The binder covers a mixed patch on its target: the side of a helix, a neighbouring strand, and the loops beside them, one of which holds out a phenylalanine. The patch is largely greasy, with charged residues scattered around it. The target is the acetolactate synthase small subunit from Psychrilyobacter, a regulatory partner of an enzyme in branched-chain amino acid synthesis. The binder is a nanobody, a single antibody domain that reaches its target mainly through three loops, CDR1 to CDR3. Everything here, structures and outcomes alike, is a model's computation; no experiment has confirmed any of it.

Target sequence: MREYQVLVIMKDIPGVLSKISGLFSKRGFNINGITSGVSERDGFFRMTISVIGNKKIIEQIKKQVAKLVDVVEVQIFDKERTIKRELILVKIKTDFKTRTELIEVAEIFKGKIIDISHESLIIELIGDLDKIDGFLRLVQKFEVLEISRTGITAMHRGEKQ
Starting nanobody: QVQLQESGGGLEQPGGSLRLSCATSGVTGRLVENGWYRQAPGKQRELVATFFDGTIIYYADFVEGRFTISRDNAKNTVYLQMNGLRPEDTAVYYCHALIEDDATEVIRQYWGQGTQVTVSS

Computed backbone of the complex, before any changes:
Amino acid sequence: MREYQVLVIMKDIPGVLSKISGLFSKRGFNINGITSGVSERDGFFRMTISVIGNKKIIEQIKKQVAKLVDVVEVQIFDKERTIKRELILVKIKTDFKTRTELIEVAEIFKGKIIDISHESLIIELIGDLDKIDGFLRLVQKFEVLEISRTGITAMHRGEKQ
Amino acid sequence: QVQLQESGGGLEQPGGSLRLSCATSGVTGRLVENGWYRQAPGKQRELVATFFDGTIIYYADFVEGRFTISRDNAKNTVYLQMNGLRPEDTAVYYCHALIEDDATEVIRQYWGQGTQVTVSS
Repeated sequence: MREYQVLVIMKDIPGVLSKISGLFSKRGFNINGITSGVSERDGFFRMTISVIGNKKIIEQIKKQVAKLVDVVEVQIFDKERTIKRELILVKIKTDFKTRTELIEVAEIFKGKIIDISHESLIIELIGDLDKIDGFLRLVQKFEVLEISRTGITAMHRGEKQ
Repeated sequence: QVQLQESGGGLEQPGGSLRLSCATSGVTGRLVENGWYRQAPGKQRELVATFFDGTIIYYADFVEGRFTISRDNAKNTVYLQMNGLRPEDTAVYYCHALIEDDATEVIRQYWGQGTQVTVSS
């Protein structure tokens, strides 16, 4: 079992997102996250779906998504030839005594402090899964108030589309 | 580039007084916090006193009313008036600032080089 990212290009029309989620629900596919937005092609949406499974499950997903009328492209990203990034915002409870240590942790991970109040701060972090997971594990010793994650966006390296 | 320059440390007797100064230069954004930390030999660096958002002042419990933090905004200088000095106040005192960059809104931490305060036993 491992995490795969699946690219889906589909028509930008009402209800298309609902069709994707409905398919995954009916088939019991294990989704970790979905990130989507308008693509470089007018009238088309680009979606990156993070799925937990094996090679057989991922090929089934590819086949089933490809059958949807509004879907024009489905690909499974190569682990080795793919750029993957996620943005998170993490709000952590602090005070004047504990804040300095947390700021140093954020700096080590190249995170950005984008808000400070009397009793909290917010860290923005962009990175791959290992960087994000490492950061979240390290800050567990603090009182984490909120986490907001975008989900993974992905793109092949080089000229491959 | 941001620079924090401390002065005013030295040797004092128990019950004596010292006044620390820290001039800040190169700030191109908003000064979110500015104050003082200290580090005694073999100990972790600890907050002494700080200004937050220009108006809120925090003192560590061990200060017990003996130290007063103040600021001269025209000179971009923060002061720590230390009265009633005790041998346990012996430490390197560091100026500290949190500065928000106007362009990126990222907040960064800055430290001075430190000034030694020694209170004889």

Numbering runs sequentially along each chain. On the target, Arg99, Ile103 and Glu107 lie on the helix, Lys112 to Ser117 on the strand, and Phe96, Lys97 and His118 in loops. In the starting model, the binder's Phe52 and Tyr58 (CDR2) lie against target Phe96, its Glu33 (CDR1) forms a salt bridge with target Arg99, and its Ile107 (CDR3) pairs backbone to backbone with target Ile113. Each variant below is compared with the parent, the best design so far.

## Tyr58 and Val106

How would arginine in place of Tyr58 together with alanine in place of Val106 change the interaction with the target?

Result: It is predicted to weaken it, so the parent stays. In the parent, Tyr58 in CDR2 rests on target Phe96 and Lys97, while Val106 in CDR3 covers Lys112. The model finds no reliable placement for the variant, so its new contacts can't be read. One plausible cost is an arginine's positive charge arriving beside Lys97, but the two swaps aren't separated here.

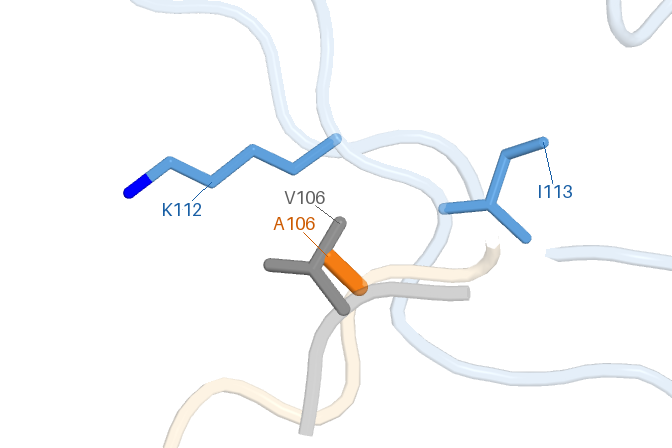
Alanine in place of Val106, laid onto the earlier design's pose, with the old side chain gray, the new one orange, and target Lys112 and Ile113 blue. Only one of the repeated predictions is pictured each time, with dashes for its possible hydrogen bonds; the text follows the consensus of the predictions, so the two can differ.

## Phe52 and Glu105

Is it correct to say that the variant with valine in place of Phe52 and leucine in place of Glu105 outperforms the parent in binding the target?

Result: Incorrect; it is predicted to underperform, and the parent is kept. Phe52, in CDR2, touches target Phe96, Ile116, Ser117 and His118. Glu105, in CDR3, only grazes Ile113 and Ile114. The variant's pose is too uncertain to show what replaces these contacts. Valine's smaller side chain may cover less of the patch than phenylalanine, though leucine at 105 could share the blame.

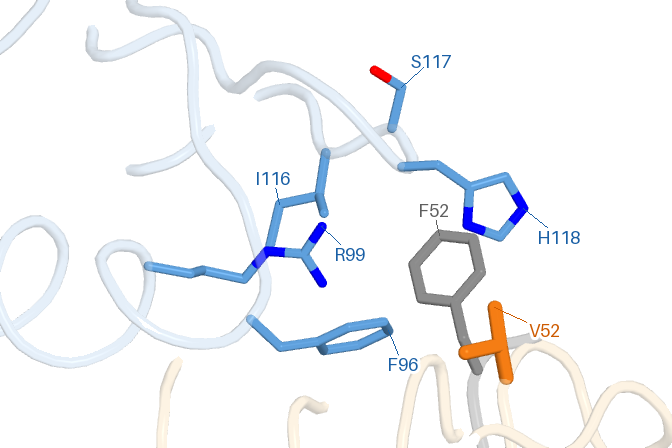
Valine in place of Phe52, near target Phe96, Arg99, Ile116, Ser117 and His118.

## Phe52 and Val106

Suppose leucine replaced Phe52 and alanine replaced Val106. Would this binder become a poorer binder of the target?

Result: Yes, a poorer one by prediction; neither swap is carried forward. The parent's Phe52 spans Phe96 and the strand end out to His118, and its Val106 sits on Lys112. Again the model can't place the variant with confidence. Both new side chains are smaller, so lost coverage is a reasonable guess, but the pair can't say which loss matters.

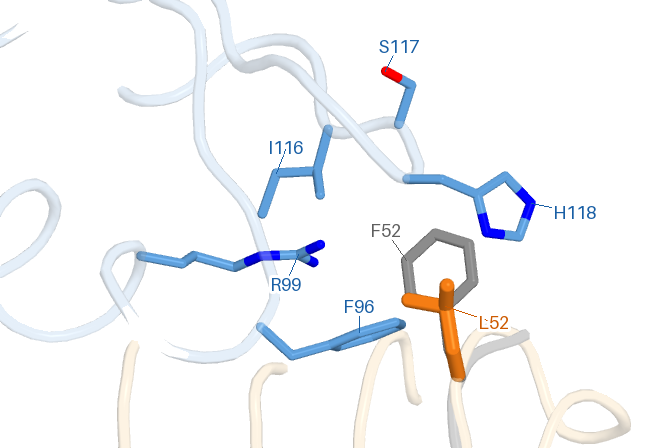
Leucine in place of Phe52, laid onto the earlier design's pose, with target Phe96, Arg99, Ile116, Ser117 and His118.

## Thr50 and Ile56

With tyrosine in place of Thr50 and histidine in place of Ile56, is binding to the target tightened or loosened?

Result: Loosened, the model predicts, and the parent remains. Both positions belong to CDR2. Thr50 is a small residue against target Phe96, and Ile56 lies at the margin, just reaching His118. No dependable pose emerges for the variant. Tyrosine is much bulkier than threonine and may crowd a spot that suits a small side chain; the part played by histidine is unknown.

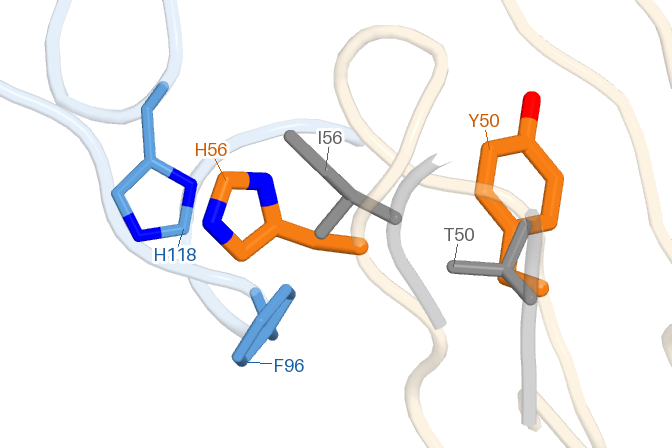
Tyrosine in place of Thr50 and histidine in place of Ile56, with target Phe96 and His118.

## Arg108

What's the effect of threonine in place of Arg108 on binding to the target?

Result: Positive, and by a large predicted margin; this variant becomes the new parent. Arg108 is in CDR3, yet it holds no lasting contact with the target, and neither does Thr108. The contacts therefore don't explain the gain. The swap does trade a long, charged side chain for a short, neutral one, but how that helps is left open.

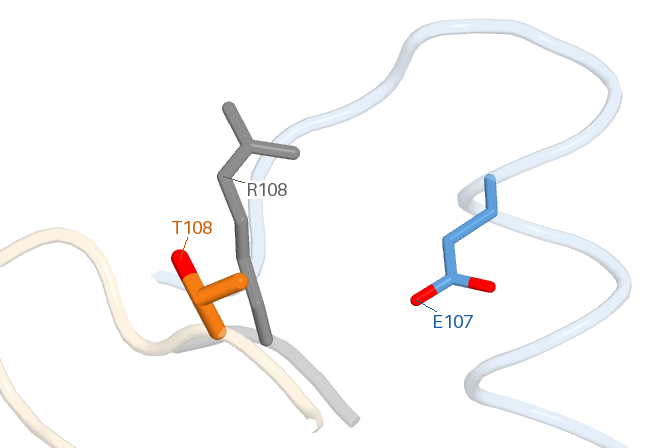
Threonine in place of Arg108, with target Glu107 nearby.

## Val106

How would threonine in place of Val106 change the interaction with the target?

Result: It likely wouldn't change it, according to the model, and the parent keeps its valine. Val106 in CDR3 lies against target Lys112, and Thr106 does the same. The two side chains are nearly the same size, which probably explains why one stands in for the other so easily.

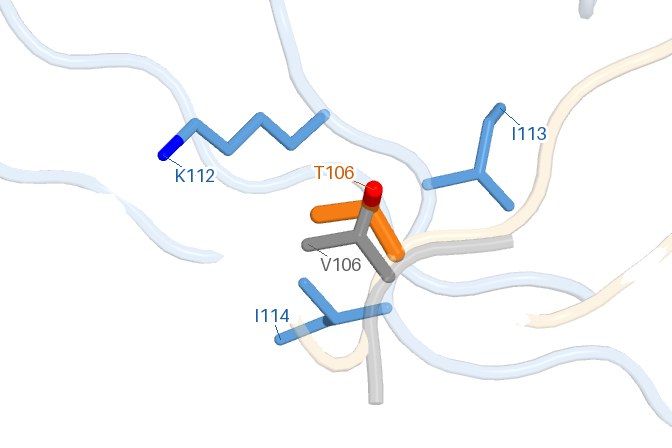
Threonine in place of Val106, with target Lys112, Ile113 and Ile114.

## Glu105

Is it correct to say that the variant with methionine in place of Glu105 outperforms the parent in binding the target?

Result: Incorrect; predicted performance is on par, and the parent stays. Glu105, in CDR3, has only a passing brush with target Ile113 and Ile114, and Met105 has no more than that. Exchanging a charged side chain for a greasy one probably counts for little where so little is touched.

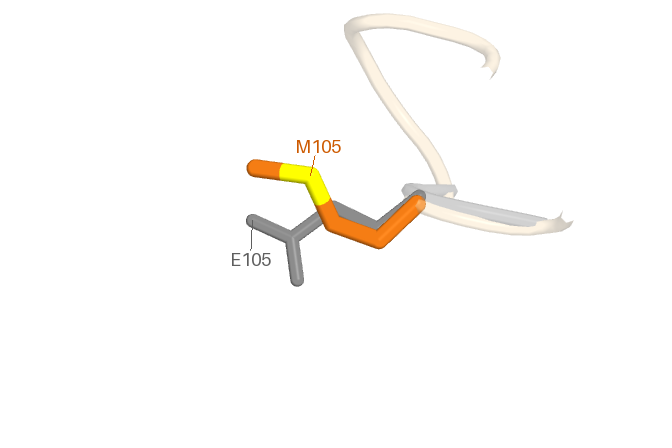
Methionine in place of Glu105, with no target residue close enough to be drawn.

## Gln109

Suppose lysine were present in place of Gln109. Would this binder become a poorer binder of the target?

Result: Yes, a poorer one is predicted, so glutamine stays. Gln109, late in CDR3, sits against target Ile103 on the helix. Lys109 keeps that contact and adds a salt bridge with target Glu107, yet the variant still falls behind. Perhaps setting a full charge beside greasy Ile103 costs more than the salt bridge returns.

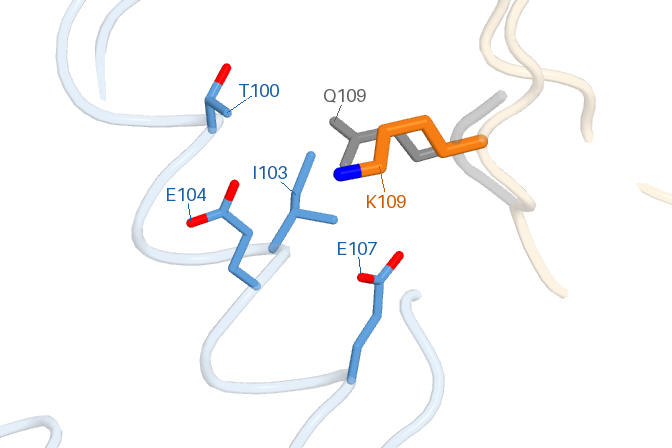
Lysine in place of Gln109, with target Thr100, Ile103, Glu104 and Glu107.

## Phe52 and Tyr58

With glutamate in place of Phe52 and isoleucine in place of Tyr58, is binding to the target tightened or loosened?

Result: Loosened, and severely, in the model's estimate; the parent is unchanged. Phe52 covers target Phe96, Ile116, Ser117 and His118, and Tyr58 also leans on Phe96. With both replaced, no trustworthy pose remains. A charged glutamate is a poor match for a surface that had been met by an aromatic ring, though this variant alone can't clear Ile58.

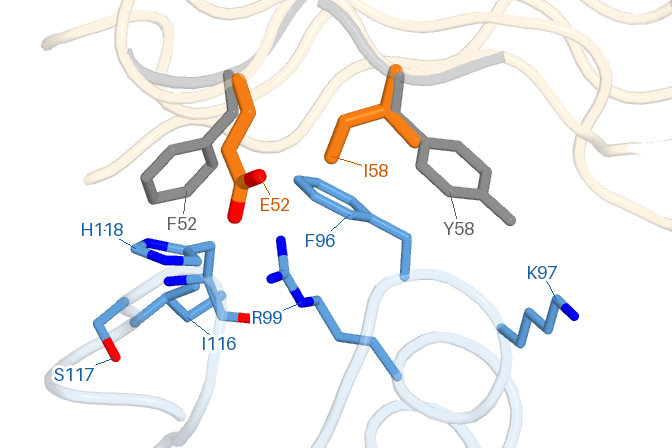
Glutamate in place of Phe52 and isoleucine in place of Tyr58, laid onto the earlier design's pose, with target Phe96, Lys97, Arg99, Ile116, Ser117 and His118.

## Tyr58

What's the effect of isoleucine in place of Tyr58, on its own, on binding to the target?

Result: Neutral, as predicted; the parent keeps Tyr58. Ile58 still rests on target Phe96. Elsewhere, the binder's Tyr37 loses its hydrogen bond to target Thr100, while the binder's His96 and Gln109 move against that same threonine. Either greasy side chain seems to serve at 58, which points to Glu52 as the main fault in the previous variant.

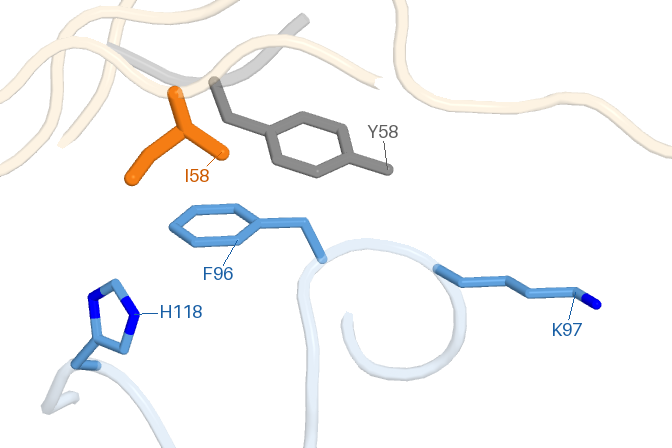
Isoleucine in place of Tyr58, with target Phe96, Lys97 and His118.

## Leu98 and Glu100

How would tryptophan in place of Leu98 together with arginine in place of Glu100 change the interaction with the target?

Result: It is predicted to strengthen it, and both swaps enter the new parent. In CDR3, Leu98 touches only target Ile103; Trp98 reaches Ile103, Ile113 and Ile116, joining helix to strand. Position 100 has no steady contact before or after. Tryptophan's large greasy surface is the likelier source of the gain, but arginine's share is untested. Gln109 also gains a hydrogen bond to target Glu107, while Tyr37 loses its contacts with Thr100.

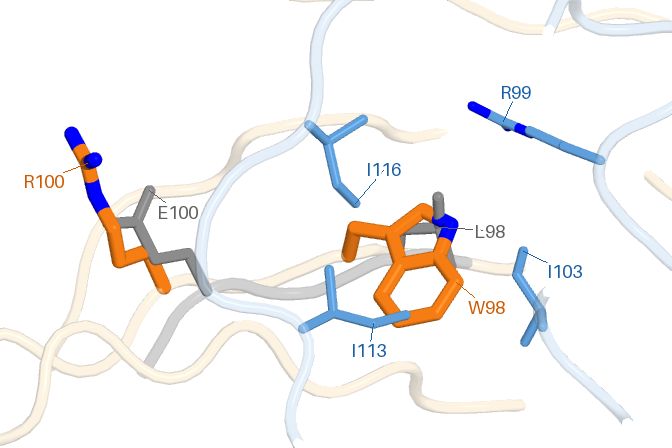
Tryptophan in place of Leu98 and arginine in place of Glu100, with target Arg99, Ile103, Ile113 and Ile116.

## Glu33 and Ile56

Is it correct to say that the variant with histidine in place of Glu33 and threonine in place of Ile56 outperforms the parent in binding the target?

Result: Incorrect; it is predicted to fall far short, and the parent stands. Glu33 in CDR1 has a salt bridge with target Arg99; His33 lies on Phe96 instead. Ile56 in CDR2 covers His118, and Thr56 holds nothing steadily. Losing the acid opposite an arginine is a likely cost, but the two losses come together and can't be ranked.

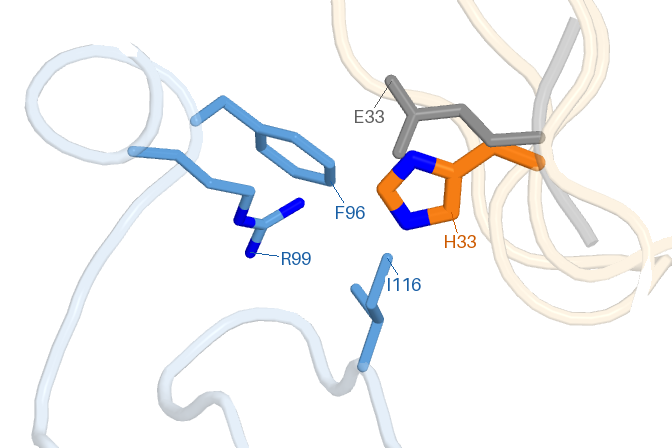
Histidine in place of Glu33, with target Phe96, Arg99 and Ile116.

## Phe52 and Glu105 again

Suppose leucine replaced Phe52 and glycine replaced Glu105. Would this binder become a poorer binder of the target?

Result: No, a better one by prediction, and both swaps are carried forward. Leu52 keeps target Phe96 and Ser117 and picks up His118, while letting go of Ile116. Gly105, like Glu105, hardly meets Ile113 and Ile114. Leucine is still greasy enough to cover Phe96, which may be why it is tolerated; which swap brings the gain is unresolved.

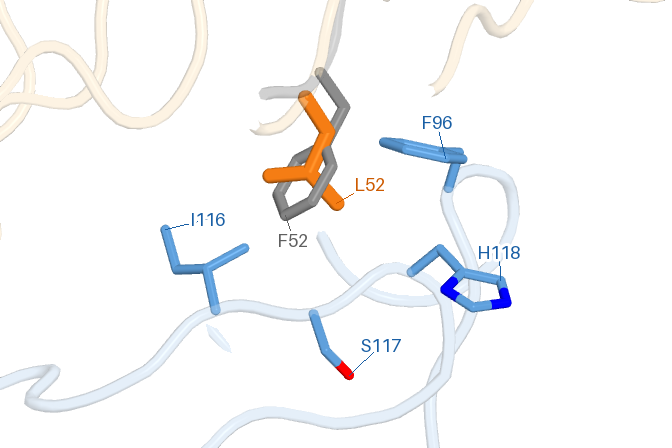
Leucine in place of Phe52, with target Phe96, Ile116, Ser117 and His118.

## Leu52 and Tyr58

With valine in place of Leu52 and glutamate in place of Tyr58, is binding to the target tightened or loosened?

Result: Loosened, by a wide predicted margin; the parent holds. Val52 keeps only a faint touch on target Phe96, losing Ser117 and His118. Glu58 lies on Phe96 and His118, and Gln109's hydrogen bond to Glu107 disappears. Valine's shorter reach is a probable part of the trouble, with the charge at 58 a possible second part.

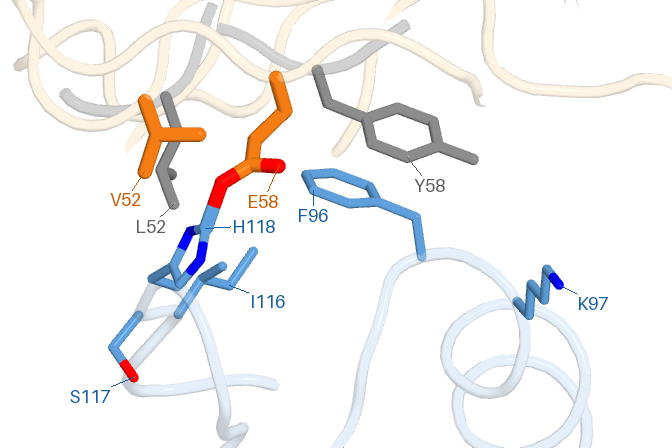
Valine in place of Leu52 and glutamate in place of Tyr58, with target Phe96, Lys97, Ile116, Ser117 and His118.

## Val106 and Ile107

What's the effect of threonine in place of Val106 together with asparagine in place of Ile107 on binding to the target?

Result: Negative, the model predicts, and neither swap is kept. Thr106 still sits on target Lys112. Asn107 preserves the backbone pairing with Ile113 and adds a side-chain hydrogen bond to that residue's backbone, but gives up Ile114 and Asp115. Since Thr106 alone made little difference in an earlier parent, suspicion falls on polar asparagine replacing a greasy isoleucine.

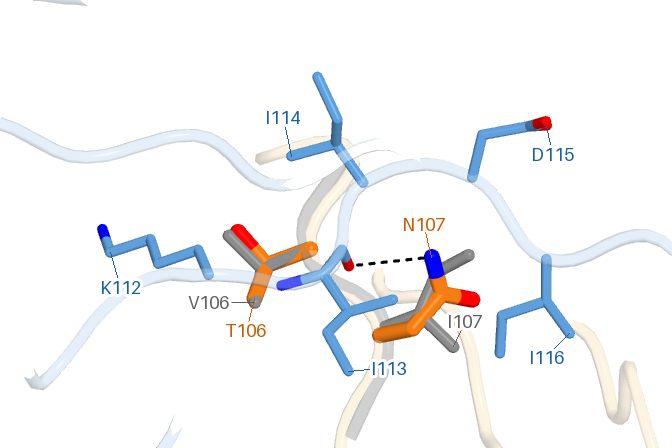
Asparagine in place of Ile107 and threonine in place of Val106, with target Lys112, Ile113, Ile114, Asp115 and Ile116.

## The best design and what this target wants

The overall best is the variant with Leu52 and Gly105, which also carries Thr108, Trp98 and Arg100. It is predicted to be far better than the starting nanobody, with a confidently modelled interface.

Final nanobody: QVQLQESGGGLEQPGGSLRLSCATSGVTGRLVENGWYRQAPGKQRELVATFLDGTIIYYADFVEGRFTISRDNAKNTVYLQMNGLRPEDTAVYYCHAWIRDDATGVITQYWGQGTQVTVSS

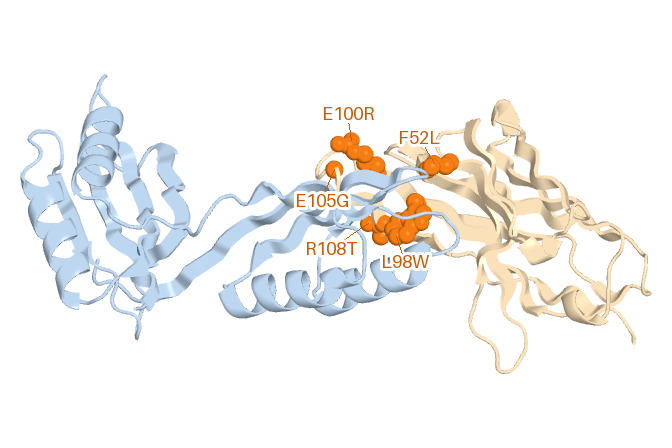
The whole final complex, target pale blue and binder pale orange, with the side chains that differ from the start as orange spheres.

The predictions favor a greasy core with a few well-placed polar contacts. Position 98 appears to suit a broad aromatic that bridges target Ile103, Ile113 and Ile116. Position 107 favors isoleucine, whose side chain covers the strand while its backbone pairs with Ile113. Position 52 wants a greasy side chain with enough reach for Phe96: phenylalanine and leucine both serve, while valine and glutamate appear only in variants that lose. At 58, tyrosine and isoleucine are equivalent, and arginine and glutamate are doubtful.

Around that core, the predictions favor keeping Glu33 opposite Arg99, Ile56 near His118, small Thr50 by Phe96, and neutral Gln109 near Glu107. Position 106 accepts valine or threonine; alanine appears only in losing pairs. Position 105 is permissive, and threonine at 108 helps for reasons the contacts don't show. The main things to avoid are charge or lost bulk against the greasy patch, and the assumption that one added salt bridge or hydrogen bond will make up for a poor fit.